Student: Which surface does this antibody Fv cover on its target, a DUF2726 domain-containing protein from Pseudomonadota?

The target sequence is: MDFNYRAKRIMTSNEVEFFQRLRRANPGGYVFPQVAFSALLEPSSRNKWAAFKHISQKRVDYAIYNNRLELLCIVELDDRTHHPKKDAVRDAAFASAGIVTLRWQASNKPDETQIRTQLEQFKVI

The starting Fv is: VH: EVQLQQSGPELVKPGASVKMSCKASGYVKNHRLSHWVKQKPGQGLEWIGYINTRSGKTKYNEKFKGKATLTSDKSSSTAYMELSSLASEDSAVYYCARGPLKFLFFYWGQGTLVTVSA VL: NIMMTQSPSSLAVSAGEKVTMSCKSSQSLQFPNSLDNGLAWYQQKPGQSPKLLIYWASTRYSGVPDRFTGSGSGTDFTLTISSVQAEDLAVYYCHQYYSGATFGGGTKLEIK

Predicted structure:
Amino acid sequence: MDFNYRAKRIMTSNEVEFFQRLRRANPGGYVFPQVAFSALLEPSSRNKWAAFKHISQKRVDYAIYNNRLELLCIVELDDRTHHPKKDAVRDAAFASAGIVTLRWQASNKPDETQIRTQLEQFKVI
Amino acid sequence: EVQLQQSGPELVKPGASVKMSCKASGYVKNHRLSHWVKQKPGQGLEWIGYINTRSGKTKYNEKFKGKATLTSDKSSSTAYMELSSLASEDSAVYYCARGPLKFLFFYWGQGTLVTVSA
Amino acid sequence: NIMMTQSPSSLAVSAGEKVTMSCKSSQSLQFPNSLDNGLAWYQQKPGQSPKLLIYWASTRYSGVPDRFTGSGSGTDFTLTISSVQAEDLAVYYCHQYYSGATFGGGTKLEIK
Repeated sequence: MDFNYRAKRIMTSNEVEFFQRLRRANPGGYVFPQVAFSALLEPSSRNKWAAFKHISQKRVDYAIYNNRLELLCIVELDDRTHHPKKDAVRDAAFASAGIVTLRWQASNKPDETQIRTQLEQFKVI
Repeated sequence: EVQLQQSGPELVKPGASVKMSCKASGYVKNHRLSHWVKQKPGQGLEWIGYINTRSGKTKYNEKFKGKATLTSDKSSSTAYMELSSLASEDSAVYYCARGPLKFLFFYWGQGTLVTVSA
Repeated sequence: NIMMTQSPSSLAVSAGEKVTMSCKSSQSLQFPNSLDNGLAWYQQKPGQSPKLLIYWASTRYSGVPDRFTGSGSGTDFTLTISSVQAEDLAVYYCHQYYSGATFGGGTKLEIK
């Protein structure tokens, strides 16, 4: 069985531009795009197989870290066709691990100052 | 899983002081702001202040300056609140709380009941 | 200073009924260019500490049943329980975390 692949970009142009805003708003820290859920979460309850299957193949748009590589928050850049019910399930999964998601609209992105102001709420770790 | 474990109830006389504790365990230790909230019997919730358990920096609600003093033990992830010059209006349950944001509380302690009785 | 007003102060309903309660802030809680509002709802059952139900005005915390729905933005917020159950007997508090921390006065829910 022959499978062929082509290279793809890690982010859209809009996502790259927003990535740069996030980097500037988080000086001394880190911003990682397209991070797998399994890199951020692990099951802690019974039925670990079902919990692992639930998070496999999912990614967050951005993960924001301080200068000590401690996770501050998850950032999602939503387009106009997002799925609120699926968002609730994924946000609850992160919240069970003490992790909060920030959501912004792709059509109305915050500037660097606005991002920095909101990130200040997380810089208590 | 939890958690914030608070010290036991206190029965004290007017004019005395009391010092209570709140110990964080597990990953909750990484939420550095330890908040304190007052609730008088049958009444609502009132924010007292916080201490950053890493830096020792504090912020107080103006109403509680001079009444509450917040300290911490960085090595044990324990925050303390001392209430001074106790009066009947200080009789309440006092909660500690933490979360991933400065003022959003994911985790609450079980509360410490303070009863000021002549 | 942001003031928070809850209404009604108490209500009683039968199990299975829909309940709606209101929380109003003295100024907007919506972050600039964001869908997020700095508004949370807590449930406090008799003899227990508060528990987080909703944050960002409409996001359910982990383990919270989907009969609990938060809605609203800006200055006007609503908590709805679509089919009230016996274990929902509690006082419900709204809480703003946009700037500092301020709680509403609470809404006491009783089940007939």

Tutor: Mostly the C-terminal part: a helix around Ala95, the strand from Val100 to Gln105, a helix carrying Gln118, Gln121 and Phe122, and the tail with Val124 and Ile125. I label antibody residues heavy or light; unlabelled residues are the target's. Numbering runs sequentially along each chain. Every structure and effect here is a computed prediction, untested by experiment.

Student: The first candidate combines light Phe31→Leu and Ser34→Ile in CDR-L1 with light Tyr55→Trp in the framework. What happens?

Tutor: It is predicted to bind far more weakly than the start, our initial reference. There, light Phe31 rests against Gln118 and Gln121, light Tyr55 meets Ala95, and light Ser34 grazes the strand. The candidate cannot be placed reliably, so its contacts are unknown, and no single mutation can be blamed.

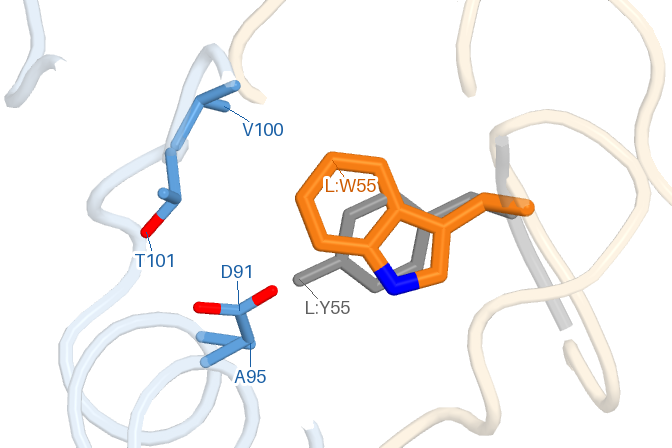
Light Tyr55→Trp near Ala95 and Val100, with the old side chain gray, the new one orange and target residues blue. In every panel, a dashed line is a polar contact in that particular model; the text follows the consensus of the predictions, so the two can differ.

Student: What about heavy Leu101→Gly alone, in CDR-H3?

Tutor: Predicted binding is greatly reduced. The leucine lies against Gln121 and Phe122, and with glycine no dependable complex emerges. Losing that hydrophobic cover probably matters, and glycine may also loosen the loop.

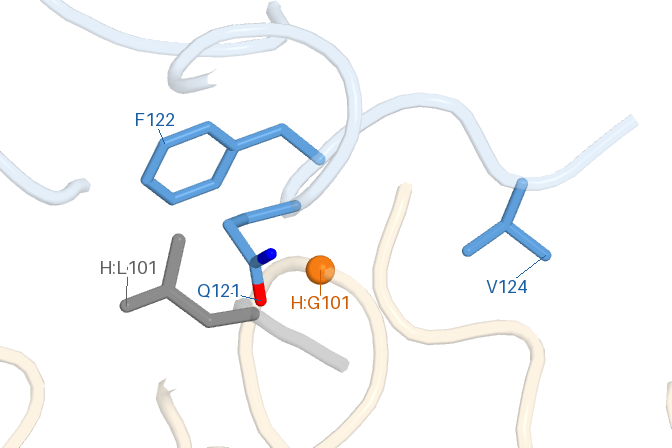
Heavy Leu101→Gly beside Gln121, Phe122 and Val124.

Student: And heavy Arg54→Phe in CDR-H2, heavy Lys102→Pro in CDR-H3 and light Ser62→Pro in CDR-L2?

Tutor: Predicted binding is essentially unchanged, so the reference stays. Heavy Phe54 removes a positive charge near Arg68, and light Pro62 adds contact with Ala92 and Ala95. However, heavy Pro102, lacking an amide hydrogen, loses the backbone hydrogen bond to Gln121, and heavy Arg32 loses its own to Val124. Gains and losses may cancel.

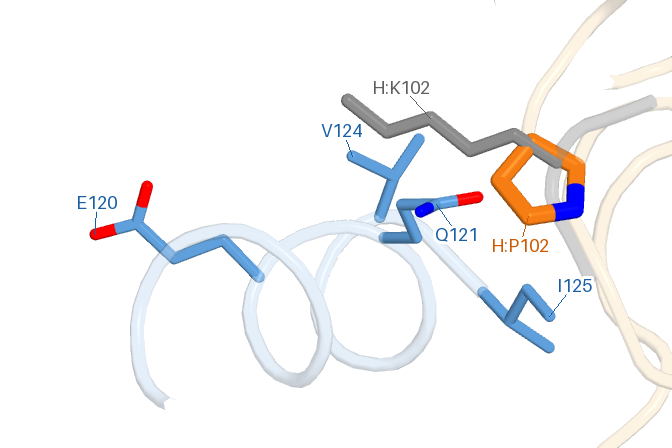
Heavy Lys102→Pro with Gln121, Val124 and Ile125.

Student: Suppose light Ser34→Gly, Tyr55→Trp and Ser62→Ala come together.

Tutor: That candidate is predicted to bind much more weakly. In the reference, light Tyr55 and light Ser62 meet the helix at Ala95 and Ser96; where their replacements sit is uncertain. Both candidates with light Trp55 fare badly, hinting that the larger ring fits poorly, but neither isolates it.

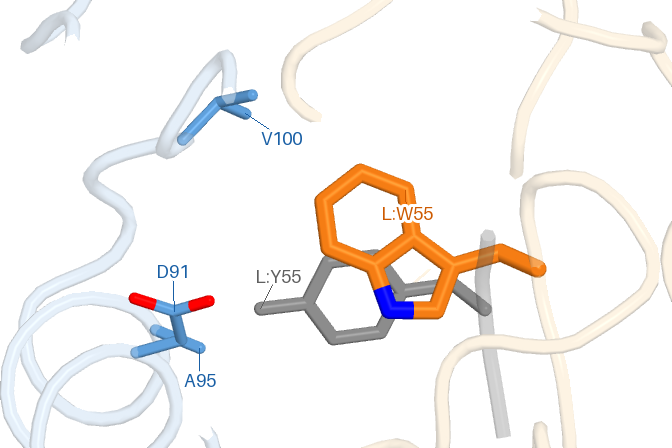
Light Tyr55→Trp with Asp91, Ala95 and Val100.

Student: How do light Phe31→Tyr, Asn33→Gly and Asp36→Arg fare, all in CDR-L1?

Tutor: Predicted binding is improved, and this becomes the reference. Light Tyr31 keeps the ring's contacts and adds a hydrogen bond to Gln121. Light Arg36 retains the aspartate's hydrogen bond to the Arg103 backbone, while its longer side chain reaches Leu102 and Trp104 and bonds to Gln118. There are costs: light Gly33 gives up hydrogen bonds to Asn108 and Gln114, light Leu35 leaves Gln105, and light Trp56 loses its bond to the Thr101 backbone. The credit belongs to the set.

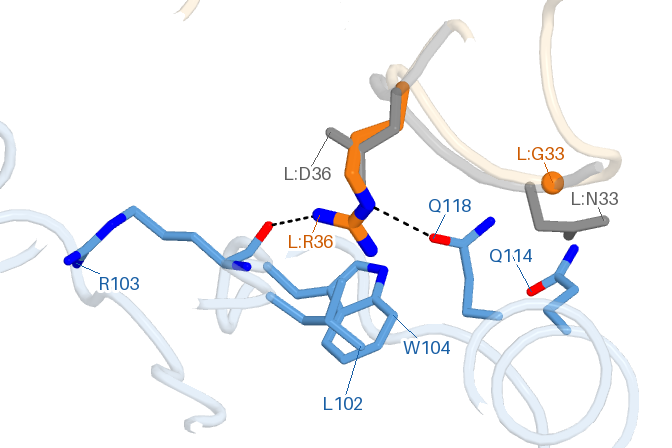
Light Asn33→Gly and Asp36→Arg near Leu102, Arg103, Trp104, Gln114 and Gln118, with the old binder overlaid on the new pose.

Student: What follows from heavy Asn30→Asp in CDR-H1, heavy Phe106→Leu in CDR-H3 and light Ser34→Gly?

Tutor: Predicted binding is sharply reduced, with no trustworthy arrangement to inspect. Heavy Asn30 and light Ser34 have little or no contact in the reference, whereas heavy Phe106 covers Ala95, Gly98 and Val100. A broad ring suits such small residues, so its loss is a plausible, though unisolated, cause.

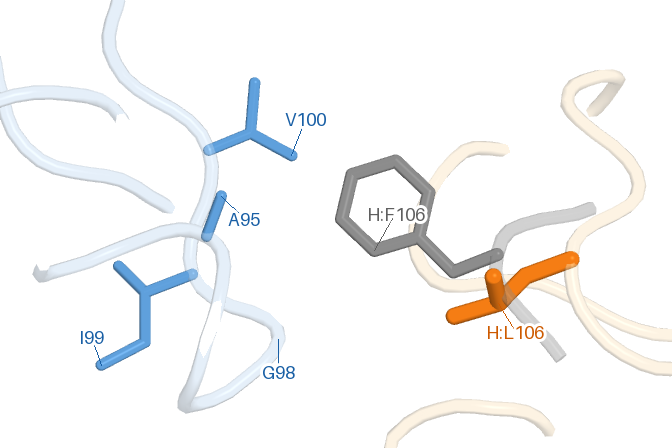
Heavy Phe106→Leu beside Ala95, Gly98 and Val100.

Student: And heavy Leu101→Trp with light Tyr31→His and Ser62→Ile?

Tutor: This is predicted to bind far more weakly. All three alter contacting residues: heavy Leu101 at Gln121 and Phe122, light Tyr31 at Gln118 and Gln121, and light Ser62 at Ala92 and Ser96. Tryptophan might crowd the leucine's site, but the modelled complex is too uncertain to tell.

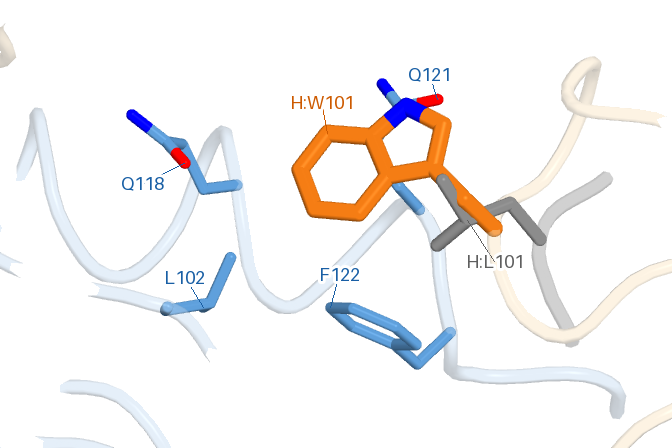
Heavy Leu101→Trp among target Leu102, Gln118, Gln121 and Phe122.

Student: What does heavy Lys29→Ile do by itself, in CDR-H1?

Tutor: It leaves predicted binding about the same and is not kept. The lysine only brushes Glu70 and Ile125. Isoleucine finds a nonpolar partner in Leu71, but heavy Arg32 slips off Ile125 and heavy Arg54 off Arg68, apparently an even trade.

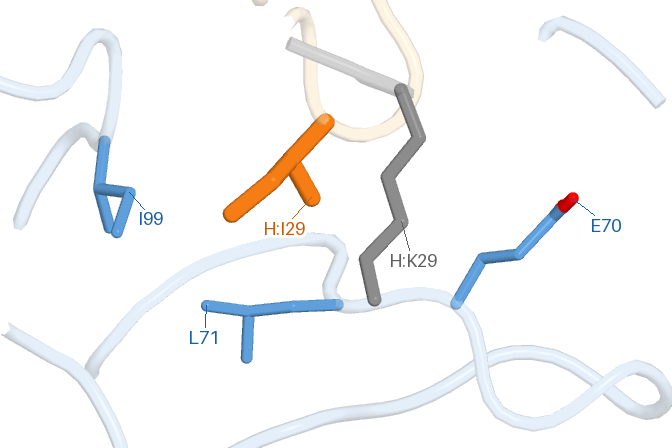
Heavy Lys29→Ile near Glu70, Leu71 and Ile99.

Student: How about heavy His31→Phe and Arg32→His in CDR-H1, plus heavy Lys102→Leu?

Tutor: The candidate is predicted to bind more tightly and becomes the reference. Heavy Phe31 loses a hydrogen bond to Gly98 but lies against both Gly98 and Ile125. Heavy His32 gives up the Glu70 salt bridge and pairs its backbone with Val124, while heavy Arg54 takes over Glu70. Heavy Leu102 keeps the backbone bond to Gln121 and adds packing there, and heavy Tyr27 engages Ser96 and Ala97. Less charged side chains plausibly suit the hydrophobic tail, though their separate shares are unknown.

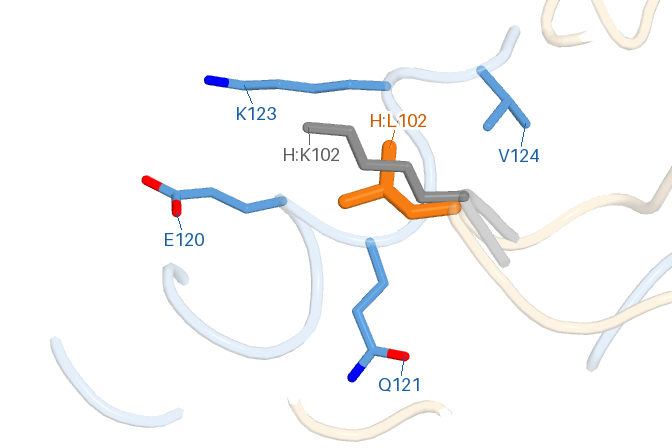
Heavy Lys102→Leu with Gln121, Lys123 and Val124.

Student: What does heavy Lys29→Ile do on this reference?

Tutor: Here predicted binding is greatly reduced. Neither side chain holds a steady contact with the target, so direct contacts do not explain it. Heavy Tyr27 loses Ser96 and Ala97, and heavy Phe31 loses Ile125, suggesting that CDR-H1 shifts. A mutation that is neutral in one setting can be costly in another.

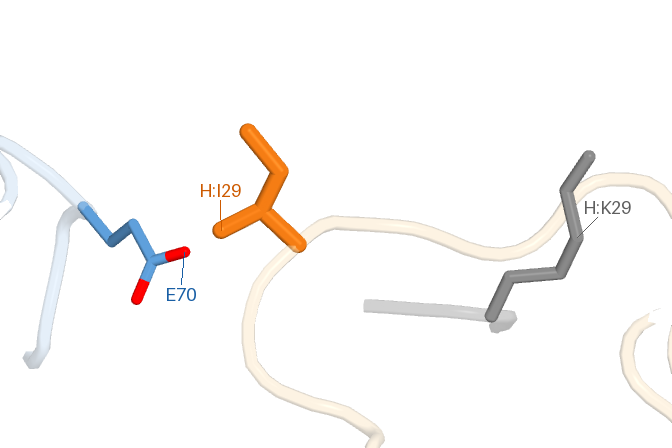
Heavy Lys29→Ile and Glu70, with the old binder overlaid on the new pose.

Student: And light Tyr31→Ser alone?

Tutor: It is predicted to bind much more weakly. Serine hydrogen-bonds to Gln118, but the tyrosine's packing against Gln118 and Gln121 disappears, along with its bond to Gln121. A hydroxyl seemingly cannot replace a ring lying across both glutamines.

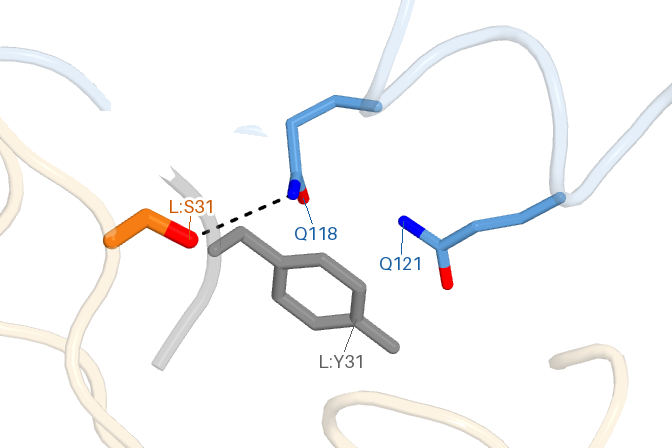
Light Tyr31→Ser beside Gln118 and Gln121.

Student: What of heavy Tyr107→Gly in CDR-H3, light Ser62→Asp, and light Tyr97→His in CDR-L3?

Tutor: Predicted binding is strongly reduced, and no convincing placement results. Both tyrosines only skim the target in the reference, but they may support the loops. Light Ser62 sits against Ala92, Ala95 and Ser96, which offer aspartate no countercharge. Either explanation is possible.

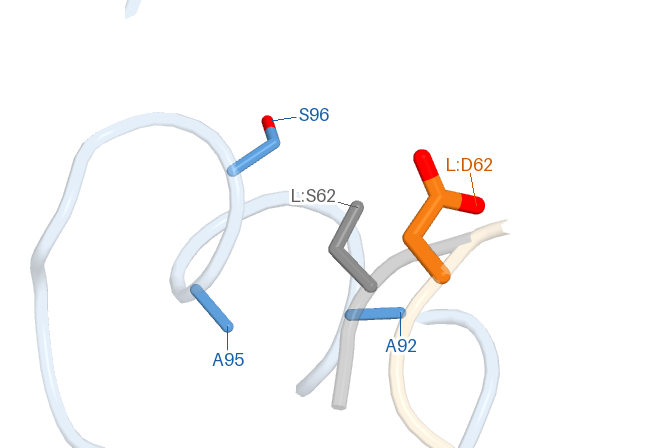
Light Ser62→Asp with Ala92, Ala95 and Ser96.

Student: What happens with light Gly33→Leu?

Tutor: The Fv is predicted to bind far more weakly. Glycine makes only glancing contact with Gln114, and the leucine's contacts cannot be assigned reliably. Since asparagine fits here in the start, size alone may not be the problem; a branched nonpolar group may suit neither this polar edge nor the loop's shape.

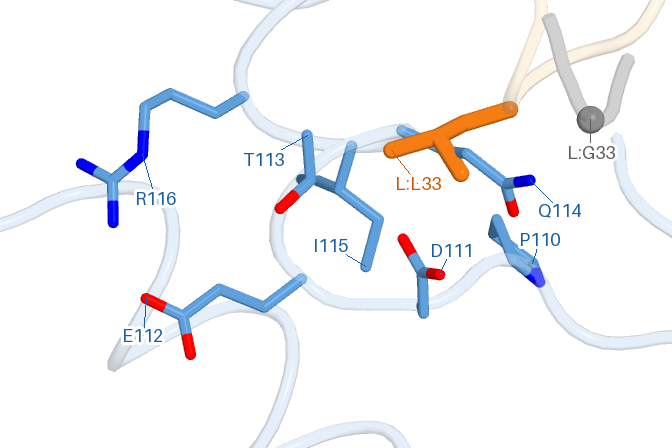
Light Gly33→Leu near the target stretch from Pro110 to Arg116, with the variant overlaid on the earlier pose.

Student: And light Arg36→Asn?

Tutor: Predicted binding is improved, making this the reference. Asparagine gives up the arginine's packing and hydrogen bonds, merely brushing Leu102, Arg103 and Gln118. Yet light Leu35 regains Gln105, light Trp56 bonds to the Thr101 backbone again, and heavy Phe106 returns to Ala95. All three contacts also exist with the starting aspartate, so a short side chain may let its neighbours settle.

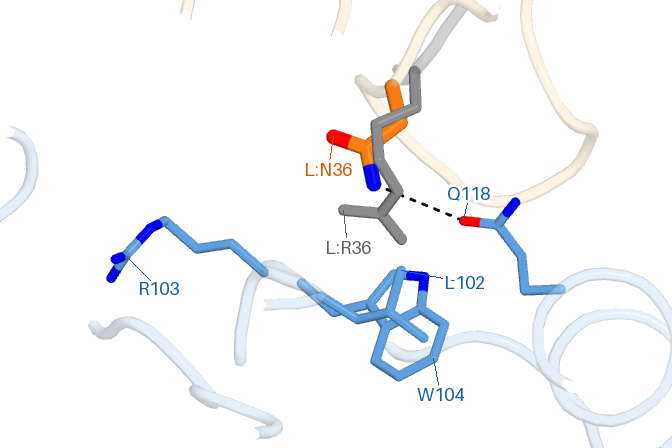
Light Arg36→Asn with target Leu102, Arg103, Trp104 and Gln118.

Student: Which design is best overall?

Tutor: That one, predicted to bind far more tightly than the start, with a confidently modelled interface. It carries heavy Phe31, His32 and Leu102, and light Tyr31, Gly33 and Asn36.

Its sequence is: VH: EVQLQQSGPELVKPGASVKMSCKASGYVKNFHLSHWVKQKPGQGLEWIGYINTRSGKTKYNEKFKGKATLTSDKSSSTAYMELSSLASEDSAVYYCARGPLLFLFFYWGQGTLVTVSA VL: NIMMTQSPSSLAVSAGEKVTMSCKSSQSLQYPGSLNNGLAWYQQKPGQSPKLLIYWASTRYSGVPDRFTGSGSGTDFTLTISSVQAEDLAVYYCHQYYSGATFGGGTKLEIK

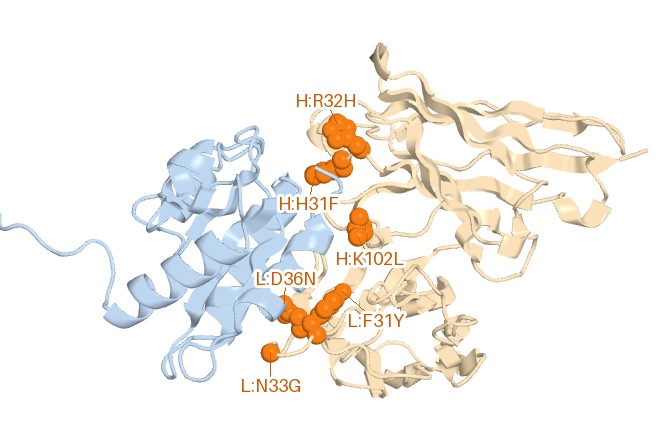
The whole final complex, with the target pale blue, the binder pale orange and side chains that differ from the start as orange spheres.

Student: So what does this target want from a binder?

Tutor: The predictions favor aromatic and aliphatic cover, secured by hydrogen bonds to the target's backbone. Single mutations best support heavy Leu101 against Gln121 and Phe122, the light Tyr31 ring across Gln118 and Gln121, glycine over leucine at light 33, and asparagine over arginine at light 36. Less direct evidence favors heavy Phe106 and light Trp56 around Val100, and heavy Phe31, His32 and Leu102 along the tail, with backbone pairing to Val124 and Gln121.

They argue against stripping the side chain from heavy 101 or the ring from light 31, against isoleucine at heavy 29 in the final loop and, tentatively, against tryptophan at light 55 or aspartate at light 62. They also favor a side chain that lets its neighbours fit over one that simply makes more contacts itself.